Designing a minibinder for a Chloroflexota antitoxin

Target, an antitoxin from Chloroflexota bacterium: MHKIIGVTELQRRFRPVFDQVVKENVPYVLTRGSRPEAALIPYEEFIRFQALQEQQVLARFDQLVARMAEQNAAVSEEQVAADVAAARAELGN

Starting binder: SNRVKLYLLLKKSDEFLDELEEKVEGEENAEPKKKVIKKLRKIVDLLANMPDSPARKIFEQVIKFMRENGISYKILEEFLDVLEEVVQ

Computed backbone of the complex, before any changes:
């Protein structure tokens, strides 16, 4: 459950709104011209959101790596080494 | 040629990832970032087999962005959206 407040009214009422967020764990949605544009949330909810975001990024990387490894399964290590060696020869290294 | 460009990208990426890992080691909450770096190293190894893949260009942009801005999970999500589409 959350409360809604316009940014102009928030300027007048910042302290009681902040106290509700911190002490009562009440989220606020901040609006501008009836459009929801930001939120005030308890700090611990923000930390939880960040931890979930980190977990999702790592899982997506694992899935991407797995798909790339499947595409590479048909290519031998000898062919990879040859391709790298040929690239070095083109550079004069 | 695309093979030469790929080799240079991979060499520079390994060097940058080494530098980034050293930098991250000094940070208070380093572990999630170190895991990201480890996964990027796996992508570097896999790209060596993919000289004609459009994933190379996207990975180049990821490395360039991280060199300039460090690790940002929001930006990594945007790059993952593009990389997943390109790799399928």
């Amino acid at each position: 459950m959350h409360k809604i407040i316009g940014v102009t009214e928030l300027q007048r009422r910042f302290r009681p709104v902040f106290d509700q967020v911190v002490k009562e764990n009440v989220p606020y949605v901040l609006t501008r011209g009836s459009r929801p544009e930001a939120a005030l949330i308890p700090y611990e909810e923000f930390i939880r959101f960040q931890a979930l975001q980190e977990q999702q990024v790592l899982a997506r990387f694992d899935q991407l790596v797995a798909r790339m490894a499947e595409q590479n399964a048909a290519v031998s290590e000898e062919q990879v080494a040859a391709d790298v060696a040929a690239a070095r020869a083109e550079l004069g290294n | 040629s695309n093979r030469v460009k790929l080799y240079l990208l991979l060499k520079k990426s390994d060097e940058f990832l080494d530098e980034l890992e050293e930098k991250v080691e000094g940070e208070e909450n380093a572990e999630p970032k170190k895991k990201v770096i480890k996964k990027l190293r796996k992508i570097v190894d896999l790209l060596a087999n993919m000289p004609d893949s459009p994933a190379r260009k996207i990975f180049e942009q990821v490395i360039k962005f991280m060199r300039e801005n460090g690790i940002s999970y929001k930006i990594l999500e945007e790059f993952l959206d593009v990389l997943e589409e390109v790799v399928q």

Every structure and outcome here is a computed prediction, and none comes from a binding measurement.

1. What does S1T+L8E do at the binder's N-terminal end? Prediction: the design scores level with the parent sequence, which stays. Neither position holds a steady target contact before or after, which probably explains why even trading leucine for a charge matters little.

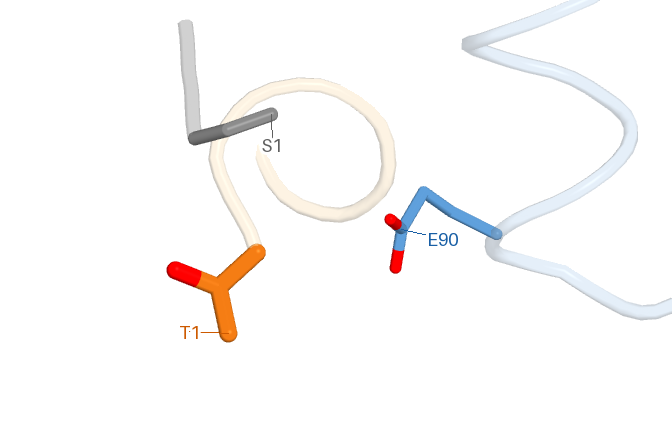
S1T near target E90, with the old side chain gray, the new one orange and the target blue. Each close-up shows one of several predicted models, with close polar atoms joined by dashes; some don't hold up in repeat predictions, and the text doesn't count them.

2. How does N49S+Y73F, in binder helices 2 and 4, fare? Prediction: it scores above the parent sequence and replaces it. S49 hydrogen-bonds to target N72, where asparagine lay against N72 and V80. F73 keeps tyrosine's contacts with target Q53, E54 and V57, so the hydroxyl seems dispensable. Either mutation could supply the gain.

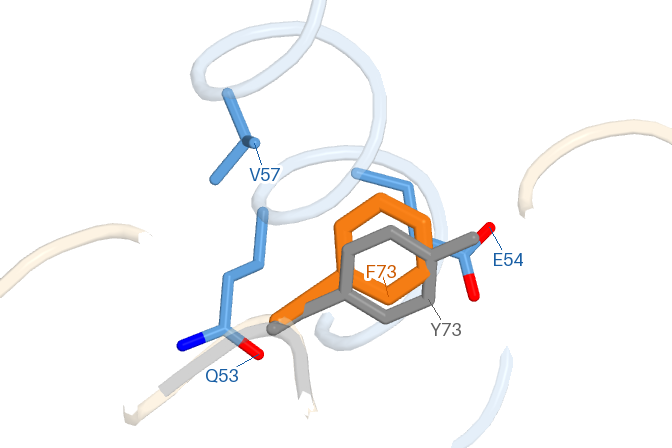
Y73F with target Q53, E54 and V57.

3. What follows from L47R+L76M+V87R, in helices 2 and 4? Prediction: the design roughly ties with the parent sequence and is set aside. R47 loses target M68, M76 keeps V57 but loses F61, and R87 retains only M68. The pose shifts, and binder helix 1 gains contacts with target D83 and E90, perhaps offsetting those losses.

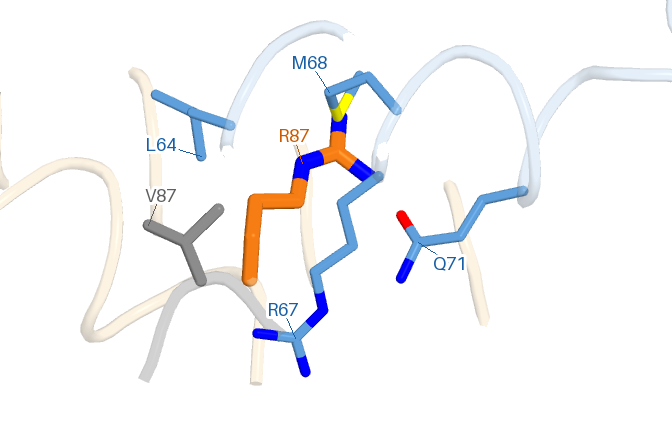
V87R with target L64, R67, M68 and Q71.

4. How does the binder respond to M50L+L76D+D81N? Prediction: it scores far below the parent sequence, with no reliable binding arrangement. In the parent, loop residue M50 touches target N72, L76 covers V57 and F61, and D81 forms a salt bridge with R60. Putting a charge against that hydrophobic patch is a plausible cause, though neutralizing D81 may also contribute.

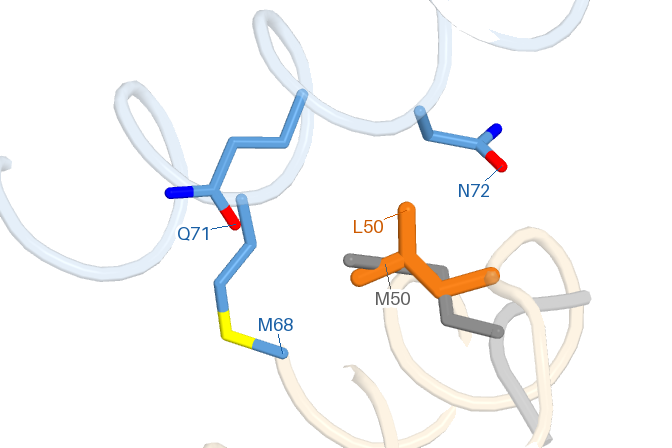
M50L laid onto the parent's pose, with target M68, Q71 and N72.

5. What about K39Y+L46F in helix 2, plus L80K in helix 4? Prediction: this design scores below the parent sequence. Y39 loses lysine's salt bridge to target D62 and its packing on L58 and F61, while F46 loses leucine's contacts around V65 and M68. K80 gives up V57 and F61 and sits near target R60, whose like charge probably repels it.

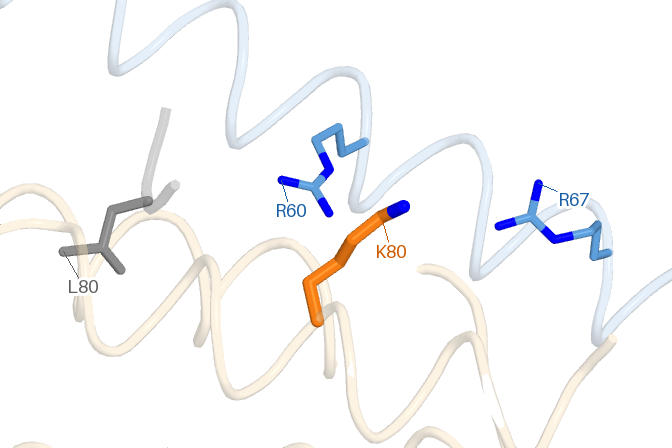
L80K with target R60 and R67, the old binder laid onto the new pose.

6. Does K39R+E84Q, at two charged contact positions, change anything? Prediction: the design scores on a par with the parent sequence, which is kept. R39 preserves the salt bridge to target D62, and Q84 hydrogen-bonds to target R60 in place of glutamate's salt bridge. Retaining both polar partners may be enough.

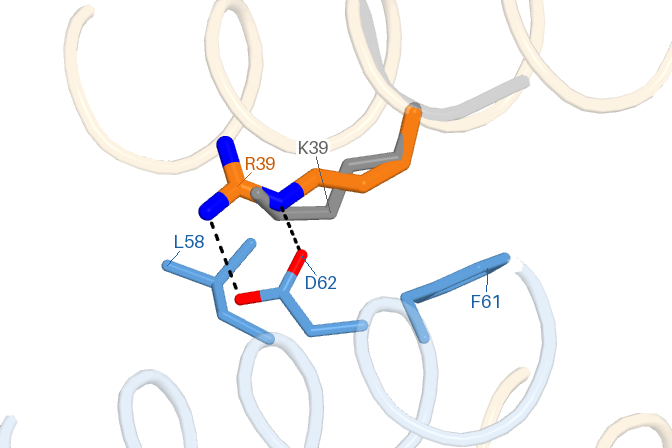
K39R with target L58, F61 and D62, the old binder laid onto the new pose.

7. What happens with V87A+Q88E at the binder's C-terminus? Prediction: it scores below the parent sequence. A87 keeps the backbone hydrogen bond to target Q71 but loses valine's packing on L64 and M68. Position 88 only grazes target R67 and Q71 either way. The lost packing may matter, but the two mutations are not separated.

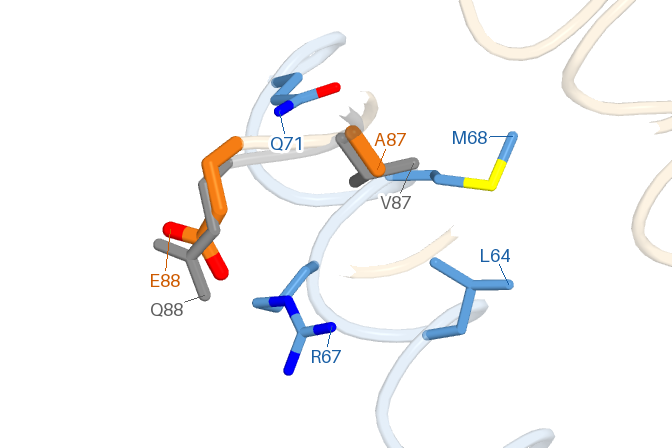
V87A+Q88E with target L64, R67, M68 and Q71, the old binder laid onto the new pose.

8. Where does L40F+L83R+E84D, in helices 2 and 4, lead? Prediction: the design scores far below the parent sequence and finds no dependable pose. The parent's L40 meets target F61, L83 meets L64, and E84 pairs with R60. Arginine probably suits the nonpolar L64 site poorly, although the bulkier F40 or shorter D84 could share the blame.

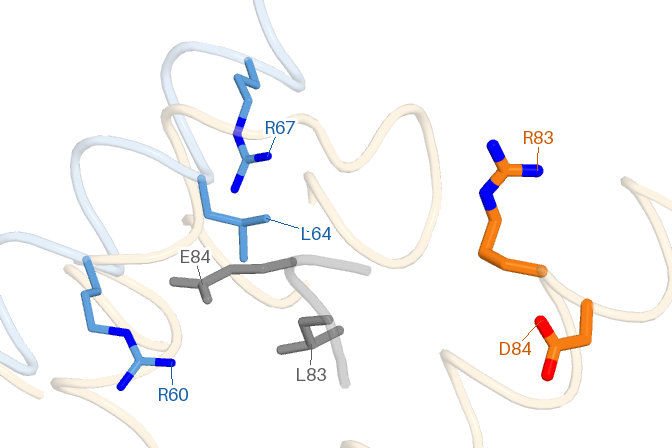
L83R+E84D laid onto the parent's pose, with target R60, L64 and R67.

9. What comes of L76T+E77L, at neighbouring positions in helix 4? Prediction: the result scores far below the parent sequence, with no convincing placement on the target. Threonine offers less nonpolar surface than L76 for target V57 and F61, and leucine cannot make E77's hydrogen bond to Q53. Either could unsettle this end of the interface.

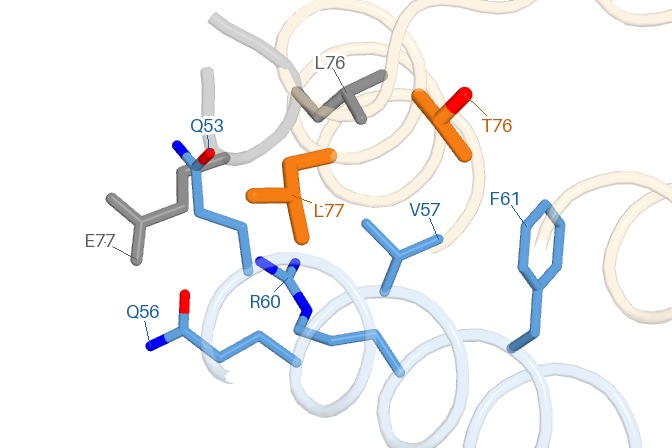
L76T+E77L with target Q53, Q56, V57, R60 and F61.

10. How does N2H+E60I+E77R, across helices 1, 3 and 4, compare? Prediction: it scores far above the parent sequence and takes its place. Positions 2 and 60 had no steady contacts. Now H2 hydrogen-bonds to target N72 and D83 and rests against V75 and V80, while I60 meets target L58. R77 only brushes the target, giving up the Q53 hydrogen bond. The pose shifts, with binder R3 and L6 reaching target D83 as helix 2 leaves E54 and L58. The gain may come from anchoring both ends of the site, but no mutation is isolated.

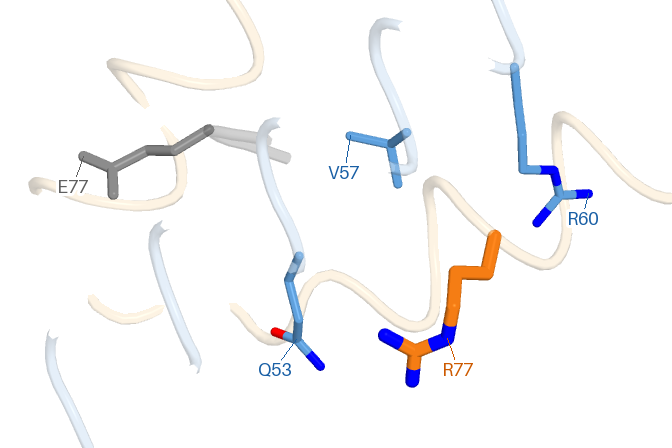
E77R with target Q53, V57 and R60, the old binder laid onto the new pose.

11. What does L6F+R77A+L83V do in helices 1 and 4? Prediction: the design scores far below the parent sequence. F6 loses leucine's contacts with target D83 and V84, whereas V83 still meets L64 and A77 stays peripheral. The pose moves back toward the earlier helix 2 contacts, and binder H2 loses target N72, V75 and V80. The ring may be too bulky for position 6.

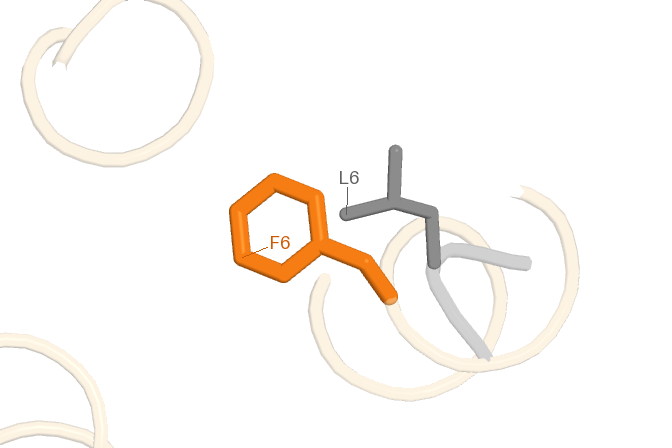
L6F, with the old binder laid onto the new pose and no target residue close enough to draw.

12. What is the effect of K5F+D52Y, in helices 1 and 3? Prediction: it scores about even with the parent sequence and is not kept. K5 only grazed target Q71, and D52 had no steady partner. Now F5 meets target M68, and Y52 covers V65, M68 and A69. The added packing leaves the tie unexplained.

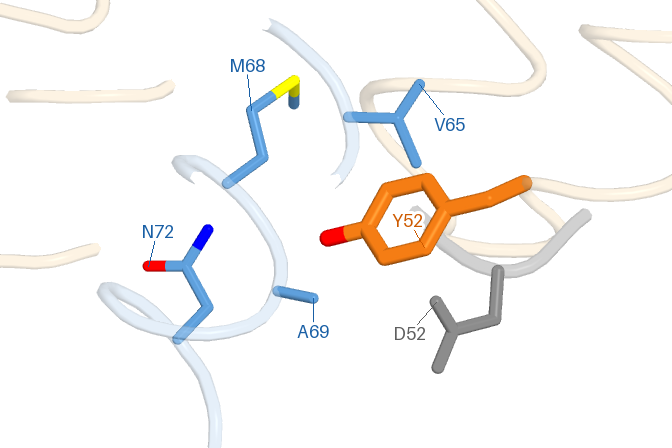
D52Y with target V65, M68, A69 and N72.

13. And K5F+M50R+V87A? Prediction: this design also scores alongside the parent sequence, which remains. F5 lies against target M68 and Q71, and loop position 50 has no steady contact either way. A87 again loses L64 and M68 while keeping its backbone bond. F5 may compensate, or valine may matter less in this pose.

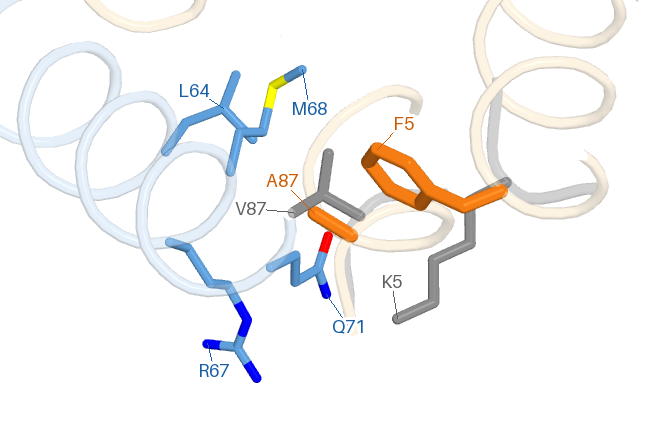
K5F+V87A with target L64, R67, M68 and Q71.

14. How does D14N+L76M, in helices 1 and 4, turn out? Prediction: it scores below the parent sequence. Neutral N14 loses aspartate's salt bridge to target R88, and binder L10 loses R88 too. M76 still touches target V57 and appeared in the tie of design 3, so the lost charge is the likelier cause.

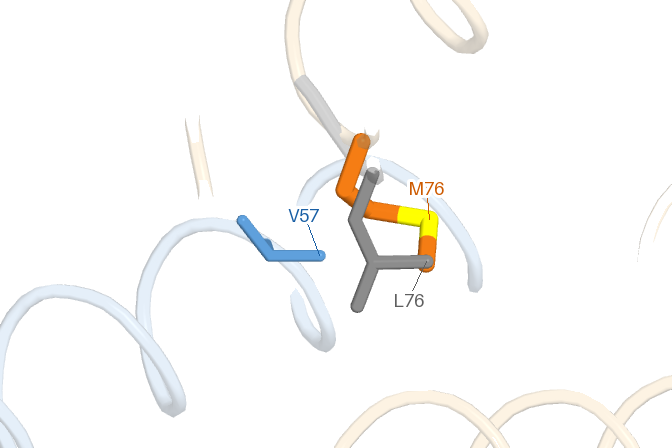
L76M with target V57.

15. What results from I43M+P51E, in helix 2 and the following loop? Prediction: the design scores far below the parent sequence. M43 keeps target F61 and adds M68, while E51 reaches V75, where proline only skimmed the V65–N72 stretch. However, the pose shifts and binder H2 loses target N72, V75 and V80. Proline's rigidity may have helped hold the parent's arrangement.

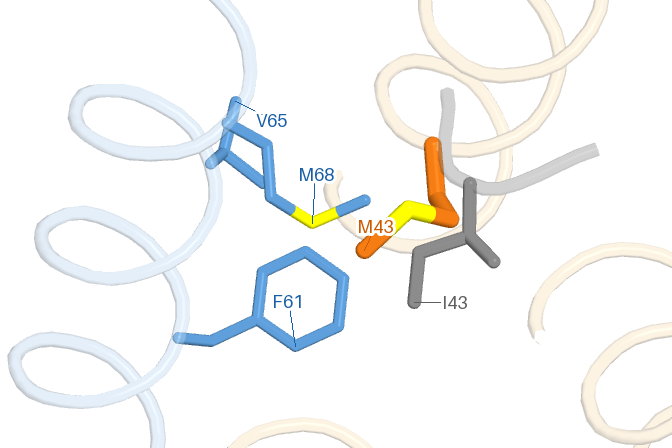
I43M with target F61, V65 and M68, the old binder laid onto the new pose.

16. What does L6V+D52Y bring to helices 1 and 3? Prediction: it scores above the parent sequence and succeeds it. The smaller V6 still meets target D83 and V84, and Y52 again covers V65, M68 and A69. Binder M50 gains target N72 and V80, although H2 loses its N72 hydrogen bond and L10 leaves L91. Since D52Y only tied when paired with K5F, the partner mutation seems to matter.

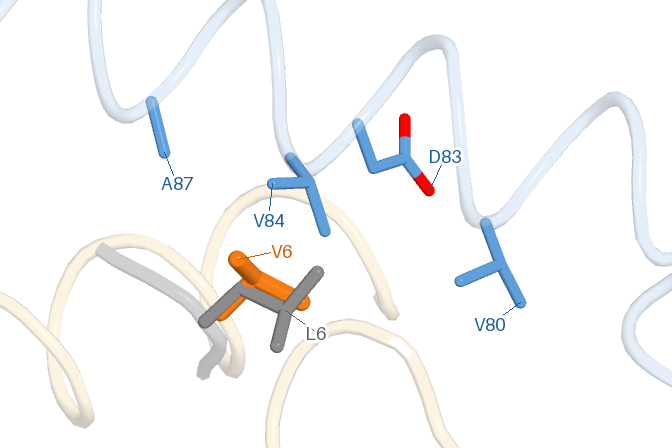
L6V with target V80, D83, V84 and A87.

Design 16 is the best overall, scoring far above the start with a confidently predicted interface. It carries N2H+L6V+N49S+D52Y+E60I+Y73F+E77R.

Final binder: SHRVKVYLLLKKSDEFLDELEEKVEGEENAEPKKKVIKKLRKIVDLLASMPYSPARKIFIQVIKFMRENGISFKILREFLDVLEEVVQ

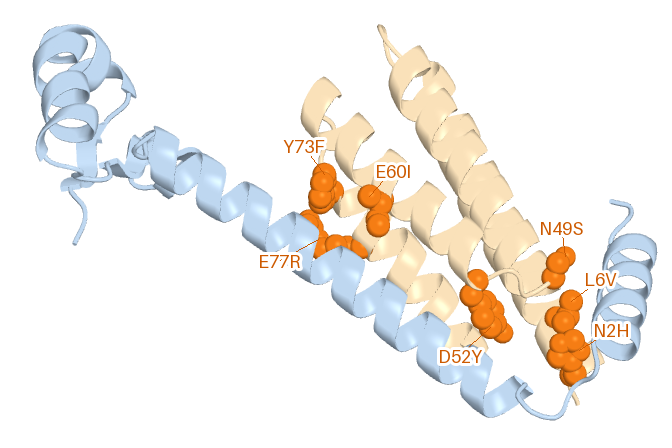
The final complex, with the target pale blue, the binder pale orange and side chains that differ from the start as orange spheres.

The predictions favor nonpolar cover along target V57, L58, F61, L64, V65 and M68. Binder I43, L47, F59, I60, I63, L76, L80, L83 and V87 supply it, with aromatic Y52 and F73 toward either end. Near target V80, D83 and V84, they favor histidine at binder position 2 and a compact aliphatic side chain at 6.

Around this core, the modelled interface pairs opposite charges: binder D81 and E84 with target R60, binder D45 with target R88, and binder R3, R56 and R67 with target D83, D62 and E54, respectively. The predictions also favor keeping binder D14 and P51. They argue against charges at binder 76, 80 and 83, threonine at 76 and phenylalanine at 6, though each was tried only alongside other mutations.